User: The target is a GntR C-terminal domain-containing protein from Mesorhizobium.

Target sequence: MNMIVNIKSIDTRDSIFSRLDALIASRSPSPVAARIESRQLFSMAIADSCQADSLWGAVDAFHAHFDFMMQTIEINGADDPNLRILRTKCRFYLEQVEALCKSLSY

Starting minibinder: MSEREVFRELYQEFLEVYQKVLEGDADIEDLEEAYEELKEFAEESGDERLLRRARAALRALRREFR

Modelled complex:
Amino acid sequence: MNMIVNIKSIDTRDSIFSRLDALIASRSPSPVAARIESRQLFSMAIADSCQADSLWGAVDAFHAHFDFMMQTIEINGADDPNLRILRTKCRFYLEQVEALCKSLSY
Amino acid sequence: MSEREVFRELYQEFLEVYQKVLEGDADIEDLEEAYEELKEFAEESGDERLLRRARAALRALRREFR
């Protein structure tokens, strides 16, 4: 079934941030695909409404930490105990982006 | 011990120092030293993938610690 209406729902900012949180939490990601998906999701979340340098800085910080986490999974495996701190950092930067988006969009 | 295995051990040490810095049990200089060991090994190996991995970790830390 074609989900054109659900594409609009999937593109909503709340849905996008929920998907990003799920990517952070995943215990069996495909690291290359996850990196690509995270960038696609942020591109959709901030395409039209957020022009502030602080927002772009927070997004860049998220991508740097998410790439670091995915790389650590590639090197050490998904059960590496050091992933806990990396997930915490990724969530921190995701929350900063969410807060900035809310503040900037009024 | 293979180059991949040595890199993994240096990478693990780097992550442990990072966690200690965040806990206040090490300082930025300790983290810089751990990174330099990882980077120097990757450079000496000639493996571009190892060097890219070391630089990706640095990129995250530069956003956090300037």

Expert: All structures and binding outcomes here are computer predictions, not measurements.

User: What happens to binding if we go with Y11T+Y18R?

Expert: Predicted binding gets much weaker. In the starting binder, Y11 lies against the target's F68, Q71, T72 and I75, hydrogen-bonding to Q71 and T72, while Y18 covers target F68 and L86. Without these rings on helix 1, the candidate has no reliable placement. Either substitution could be responsible.

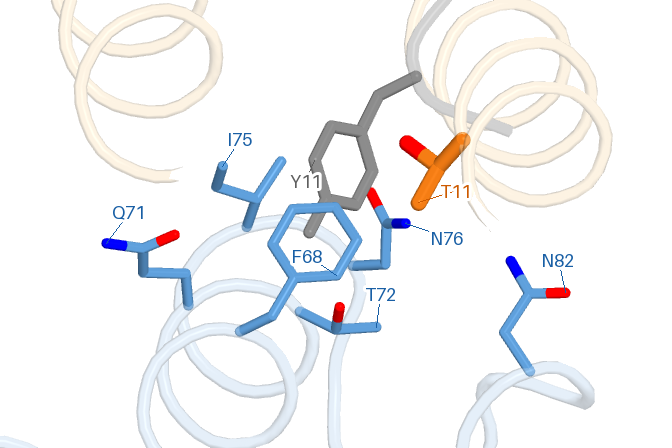
Y11T near target F68, Q71, T72 and I75, with the old side chain gray, the new one orange and target residues blue. Each close-up shows one of several predicted models, with close polar atoms joined by dashes; the text goes by what most predictions agree on, which may be fewer bonds.

User: In what direction, if any, would R53H+A56S move binding?

Expert: Downward, in the prediction. On binder helix 3, H53 keeps the arginine's contacts with target Q71 and I75, including a backbone hydrogen bond. S56 adds a hydrogen bond to Q71, which alanine only grazes. These contacts don't explain the decline.

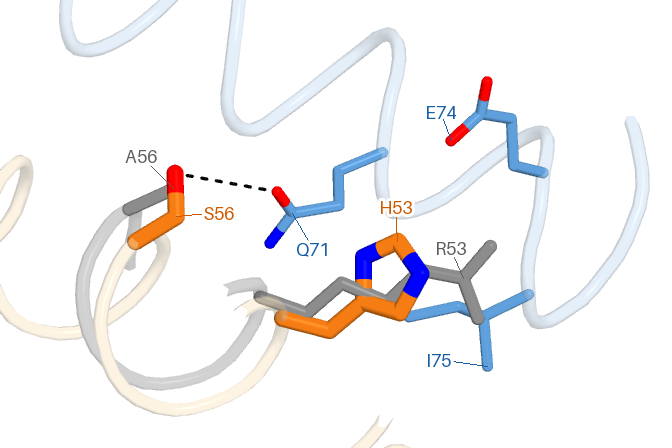
R53H+A56S beside target Q71, E74 and I75.

User: Relative to the running best, is F65R a tighter or a looser binder?

Expert: Far looser, as modelled. Binder F65 has no consistent contact with the target, yet the arginine variant finds no dependable pose. The phenylalanine may support the binder's own fold.

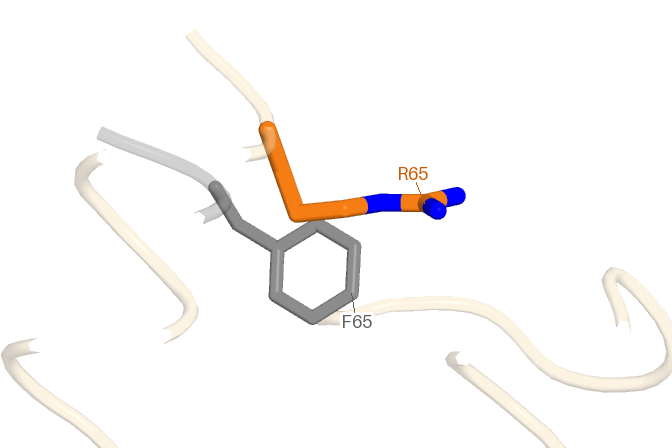
F65R laid onto the earlier pose, with no target residue close enough to draw.

User: What happens with Q19S+L22V?

Expert: Predicted binding improves greatly, making this the running best. Binder Q19 only brushes target N82, whereas serine hydrogen-bonds to it. V22 keeps leucine's contact with target I85 and adds K89, and binder L15 gains target T72. Shorter side chains may let helix 1 sit closer, though their separate contributions are unknown.

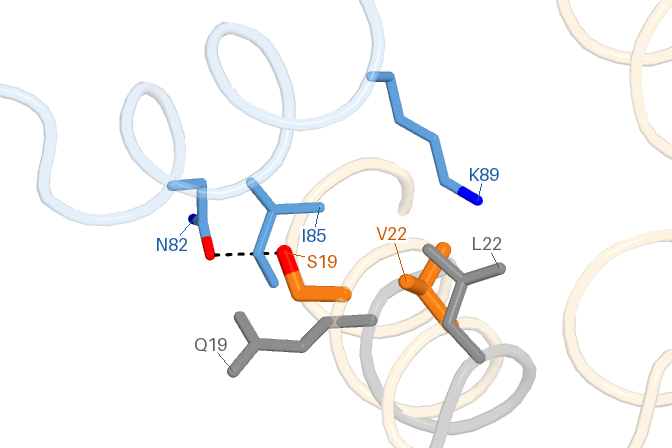
Q19S+L22V beside target N82, I85 and K89.

User: Which way would L15R move binding?

Expert: Sharply downward, by prediction. Binder L15 nestles among target F68, T72 and N82, and with arginine no convincing complex forms. A long, charged side chain probably fits poorly in this sheltered spot.

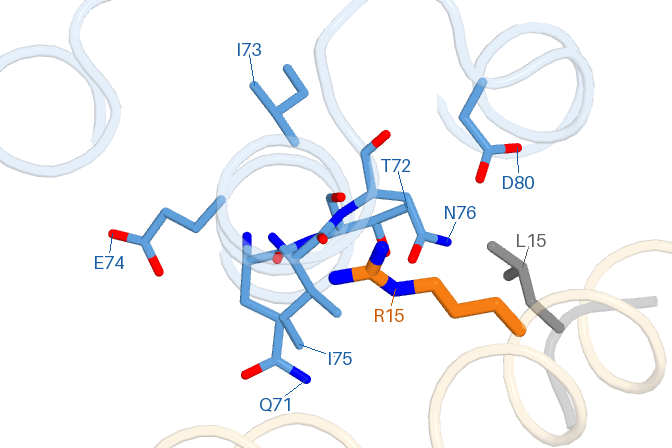
L15R laid onto the earlier pose, near target T72, I75, N76 and D80.

User: Is L15V+V22A tighter or looser?

Expert: Neither; predicted affinity about matches the running best, which stays. V15 reaches the same target residues as leucine, while A22 only skims target I85 and K89. Elsewhere, binder E23 gains a salt bridge to target R84, and binder A57 and A60 lose some packing. Gains and losses may cancel.

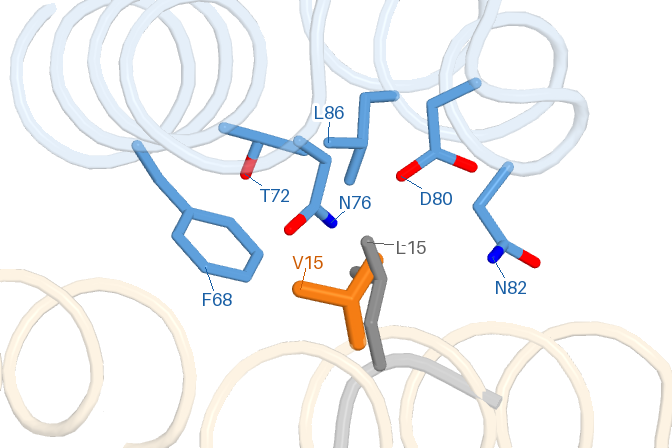
L15V near target F68, T72 and N82.

User: What does Y18T do to binding?

Expert: Predicted binding gets much weaker. Binder Y18 spans target F68, I85 and L86. With threonine, the binder adopts a different pose, where this position meets target I36. Threonine seems too small to cover the original hydrophobic patch.

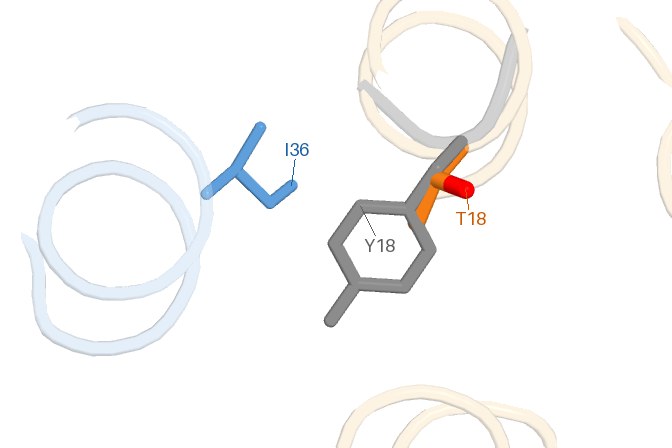
Y18T beside target I36, with the old binder laid onto the new pose.

User: In what direction would S19T+L58I move it?

Expert: Steeply downward, in the model. Binder T19 retains the hydrogen bond to target N82, and position 58 makes no lasting target contact with either residue, so the contacts offer no explanation. Both new residues are beta-branched, which might strain the helices.

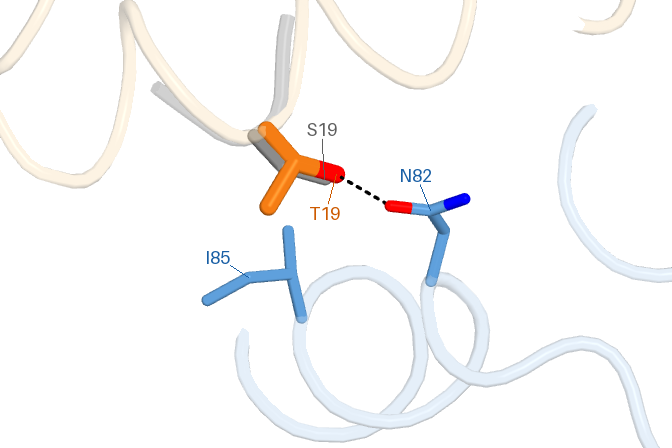
S19T near target N82 and I85.

User: Is L50V tighter or looser?

Expert: Tighter, as predicted, and it becomes the running best, carrying Q19S+L22V along. Binder L50 makes no regular target contact, but valine rests against target Q71 and I75, with a backbone hydrogen bond to Q71. Binder R53 gives up that bond and I75 and meets target R35, while binder Y18 gains a hydrogen bond to target H65. Binder R59 also moves away from the like-charged target R39. Helix 3 appears to settle into a better position.

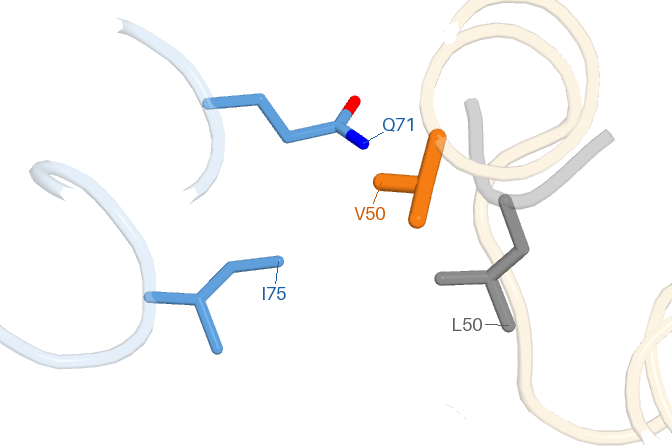
L50V beside target Q71 and I75, with the old binder laid onto the new pose.

User: What happens if we go with E23N+A60V?

Expert: Predicted binding weakens. Binder N23 loses most of glutamate's contact with target I85. At binder position 60, valine keeps target H65 but trades A61 for F68, and binder R63 gains a salt bridge to target D60. Valine may crowd a close approach, but neither substitution can be singled out.

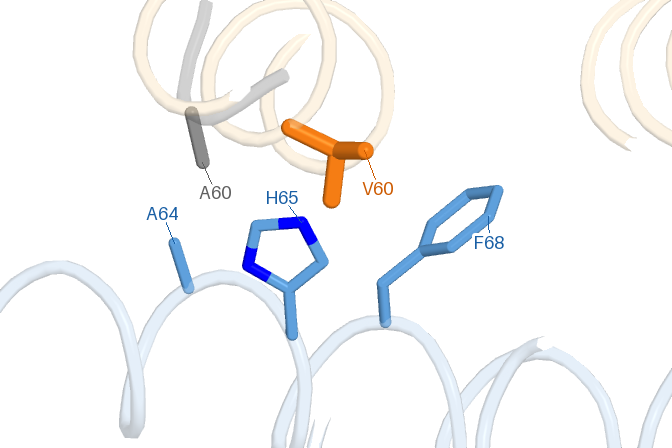
A60V near target A64, H65 and F68, with the old binder laid onto the new pose.

User: Which way would E23K move binding?

Expert: Neither way; predicted binding stays about level, and the running best stands. Lysine leans on target I85 as glutamate does, suggesting that charge matters little at this binder position.

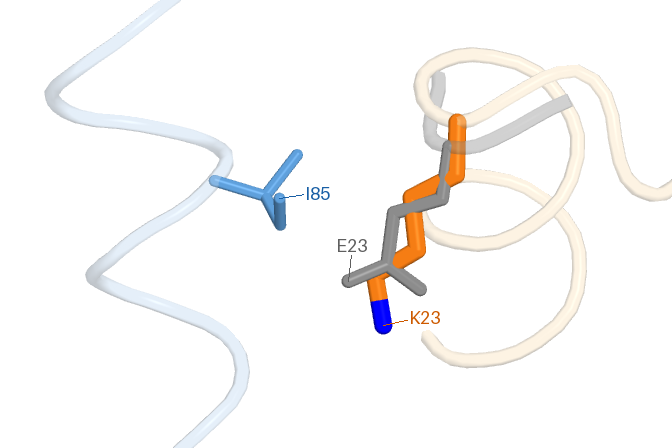
E23K beside target I85.

User: Is F14R+A57S tighter or looser?

Expert: Much looser, by prediction. Binder F14 and A57 both touch target F68, from different helices, and the candidate has no trustworthy pose. Surrounding that ring with polar groups is probably costly, though the blame can't be divided.

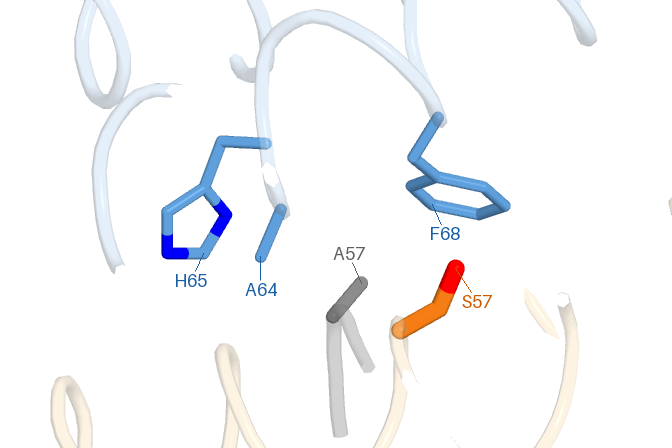
A57S laid onto the earlier pose, near target A64, H65 and F68.

User: What happens with A57G?

Expert: Predicted binding drops steeply. The methyl group of binder A57 presses against target F68; glycine loses that contact and only grazes target A64 and H65. Glycine may also loosen helix 3.

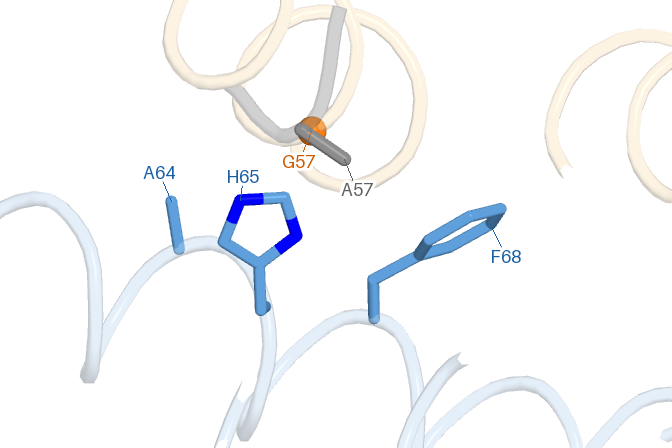
A57G near target A64, H65 and F68.

User: In what direction would E64V move binding?

Expert: Far downward, as computed. Binder E64 forms a salt bridge with target K89 and a hydrogen bond with Y93. Valine can make neither, and the pose shifts, placing it against target A64, H65 and F68. Binder Y11, L15 and Y18 each lose some packing, so the glutamate probably helps hold the binder in register.

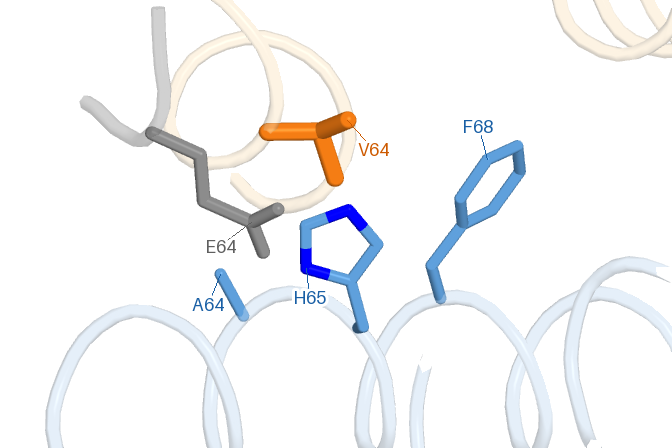
E64V near target A64, H65 and F68, with the old binder laid onto the new pose.

User: Is Y11Q tighter or looser?

Expert: Far looser in the model, with no credible pose. Glutamine can form hydrogen bonds, but it lacks the broad ring that binder Y11 lays against target F68, Q71, T72 and I75. Polar groups alone seem insufficient here.

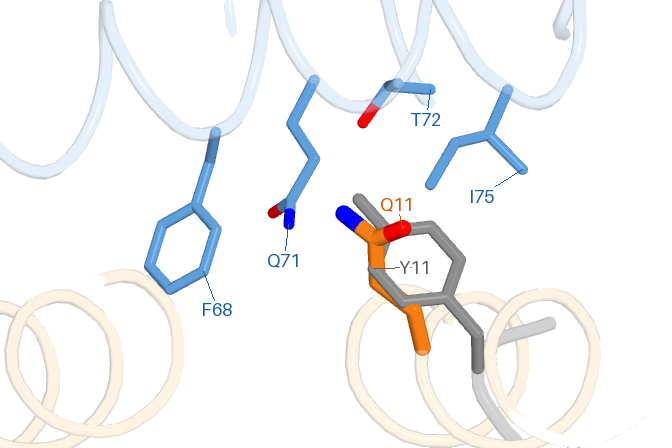
Y11Q near target F68, Q71, T72 and I75.

User: What happens with Y11T on its own?

Expert: Predicted binding gets much weaker. Binder T11 scarcely reaches target F68 and loses the hydrogen bonds to Q71 and T72. Binder Y18 also comes away from target F68 and L86, and a new salt bridge from binder R49 to target E74 doesn't compensate. This substitution is damaging even without Y18R.

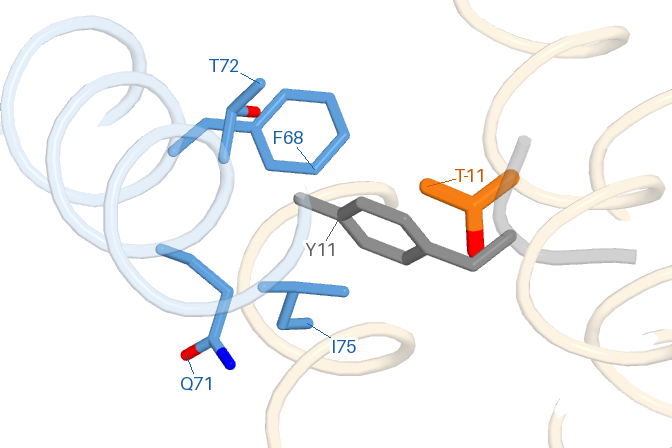
Y11T near target F68, Q71, T72 and I75.

User: Which way would E23W move binding?

Expert: No real movement is predicted, so the running best stays. Tryptophan touches target I85, as glutamate and lysine do. Extra bulk at this binder position seems to add nothing.

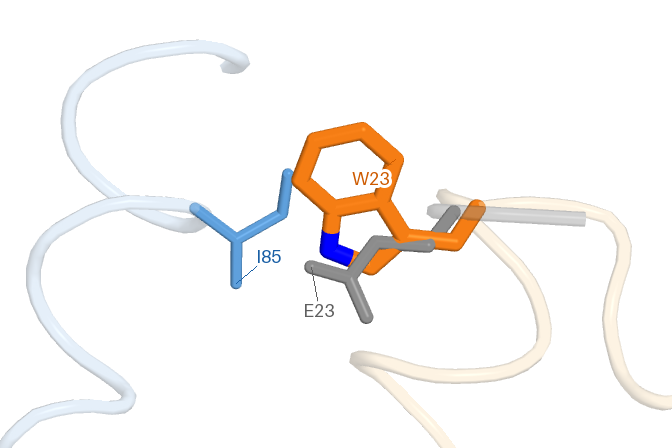
E23W beside target I85.

User: Is R63F+E64P tighter or looser?

Expert: Much looser, as modelled. Binder F63 makes firmer contact with target A61 than arginine does, but P64 loses the links to target K89 and Y93 and may distort helix 3. That fits the E64V result, although R63F could contribute too.

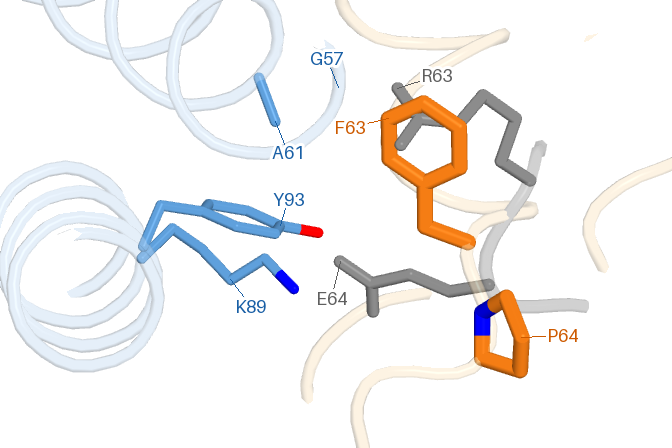
R63F+E64P near target G57, A61, K89 and Y93.

User: Which design is best overall, and what does this target want?

Expert: Q19S+L22V+L50V, which has a confidently modelled interface and is predicted to bind far better than the starting design.

Its sequence: MSEREVFRELYQEFLEVYSKVVEGDADIEDLEEAYEELKEFAEESGDERVLRRARAALRALRREFR

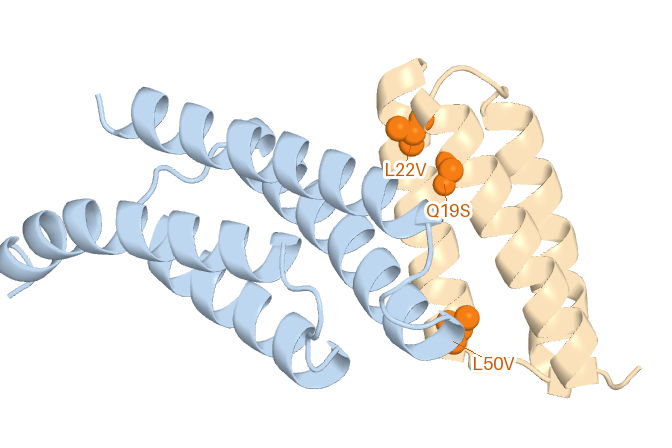
The whole final complex, with the target pale blue, the binder pale orange and side chains that differ from the start as orange spheres.

The predictions favor a nonpolar cradle around target F68, built from binder Y11, F14, L15, Y18 and A57. The tyrosines supply both broad rings and hydrogen bonds, Y11 to target Q71 and T72, and Y18 to target H65. Binder position 15 suits an aliphatic residue, and 57 suits alanine.

Around that core, they favor compact binder residues: S19 together with V22 facing target N82, I85 and K89, and V50 against target Q71 and I75. Binder E64 supplies an acidic partner for target K89 and Y93, while binder position 23 tolerates glutamate, lysine or tryptophan.

They disfavor shrinking either tyrosine, putting charge into the cradle, placing glycine at binder position 57, or removing the binder's E64 carboxylate. Residues away from the interface also call for care, as binder F65 shows.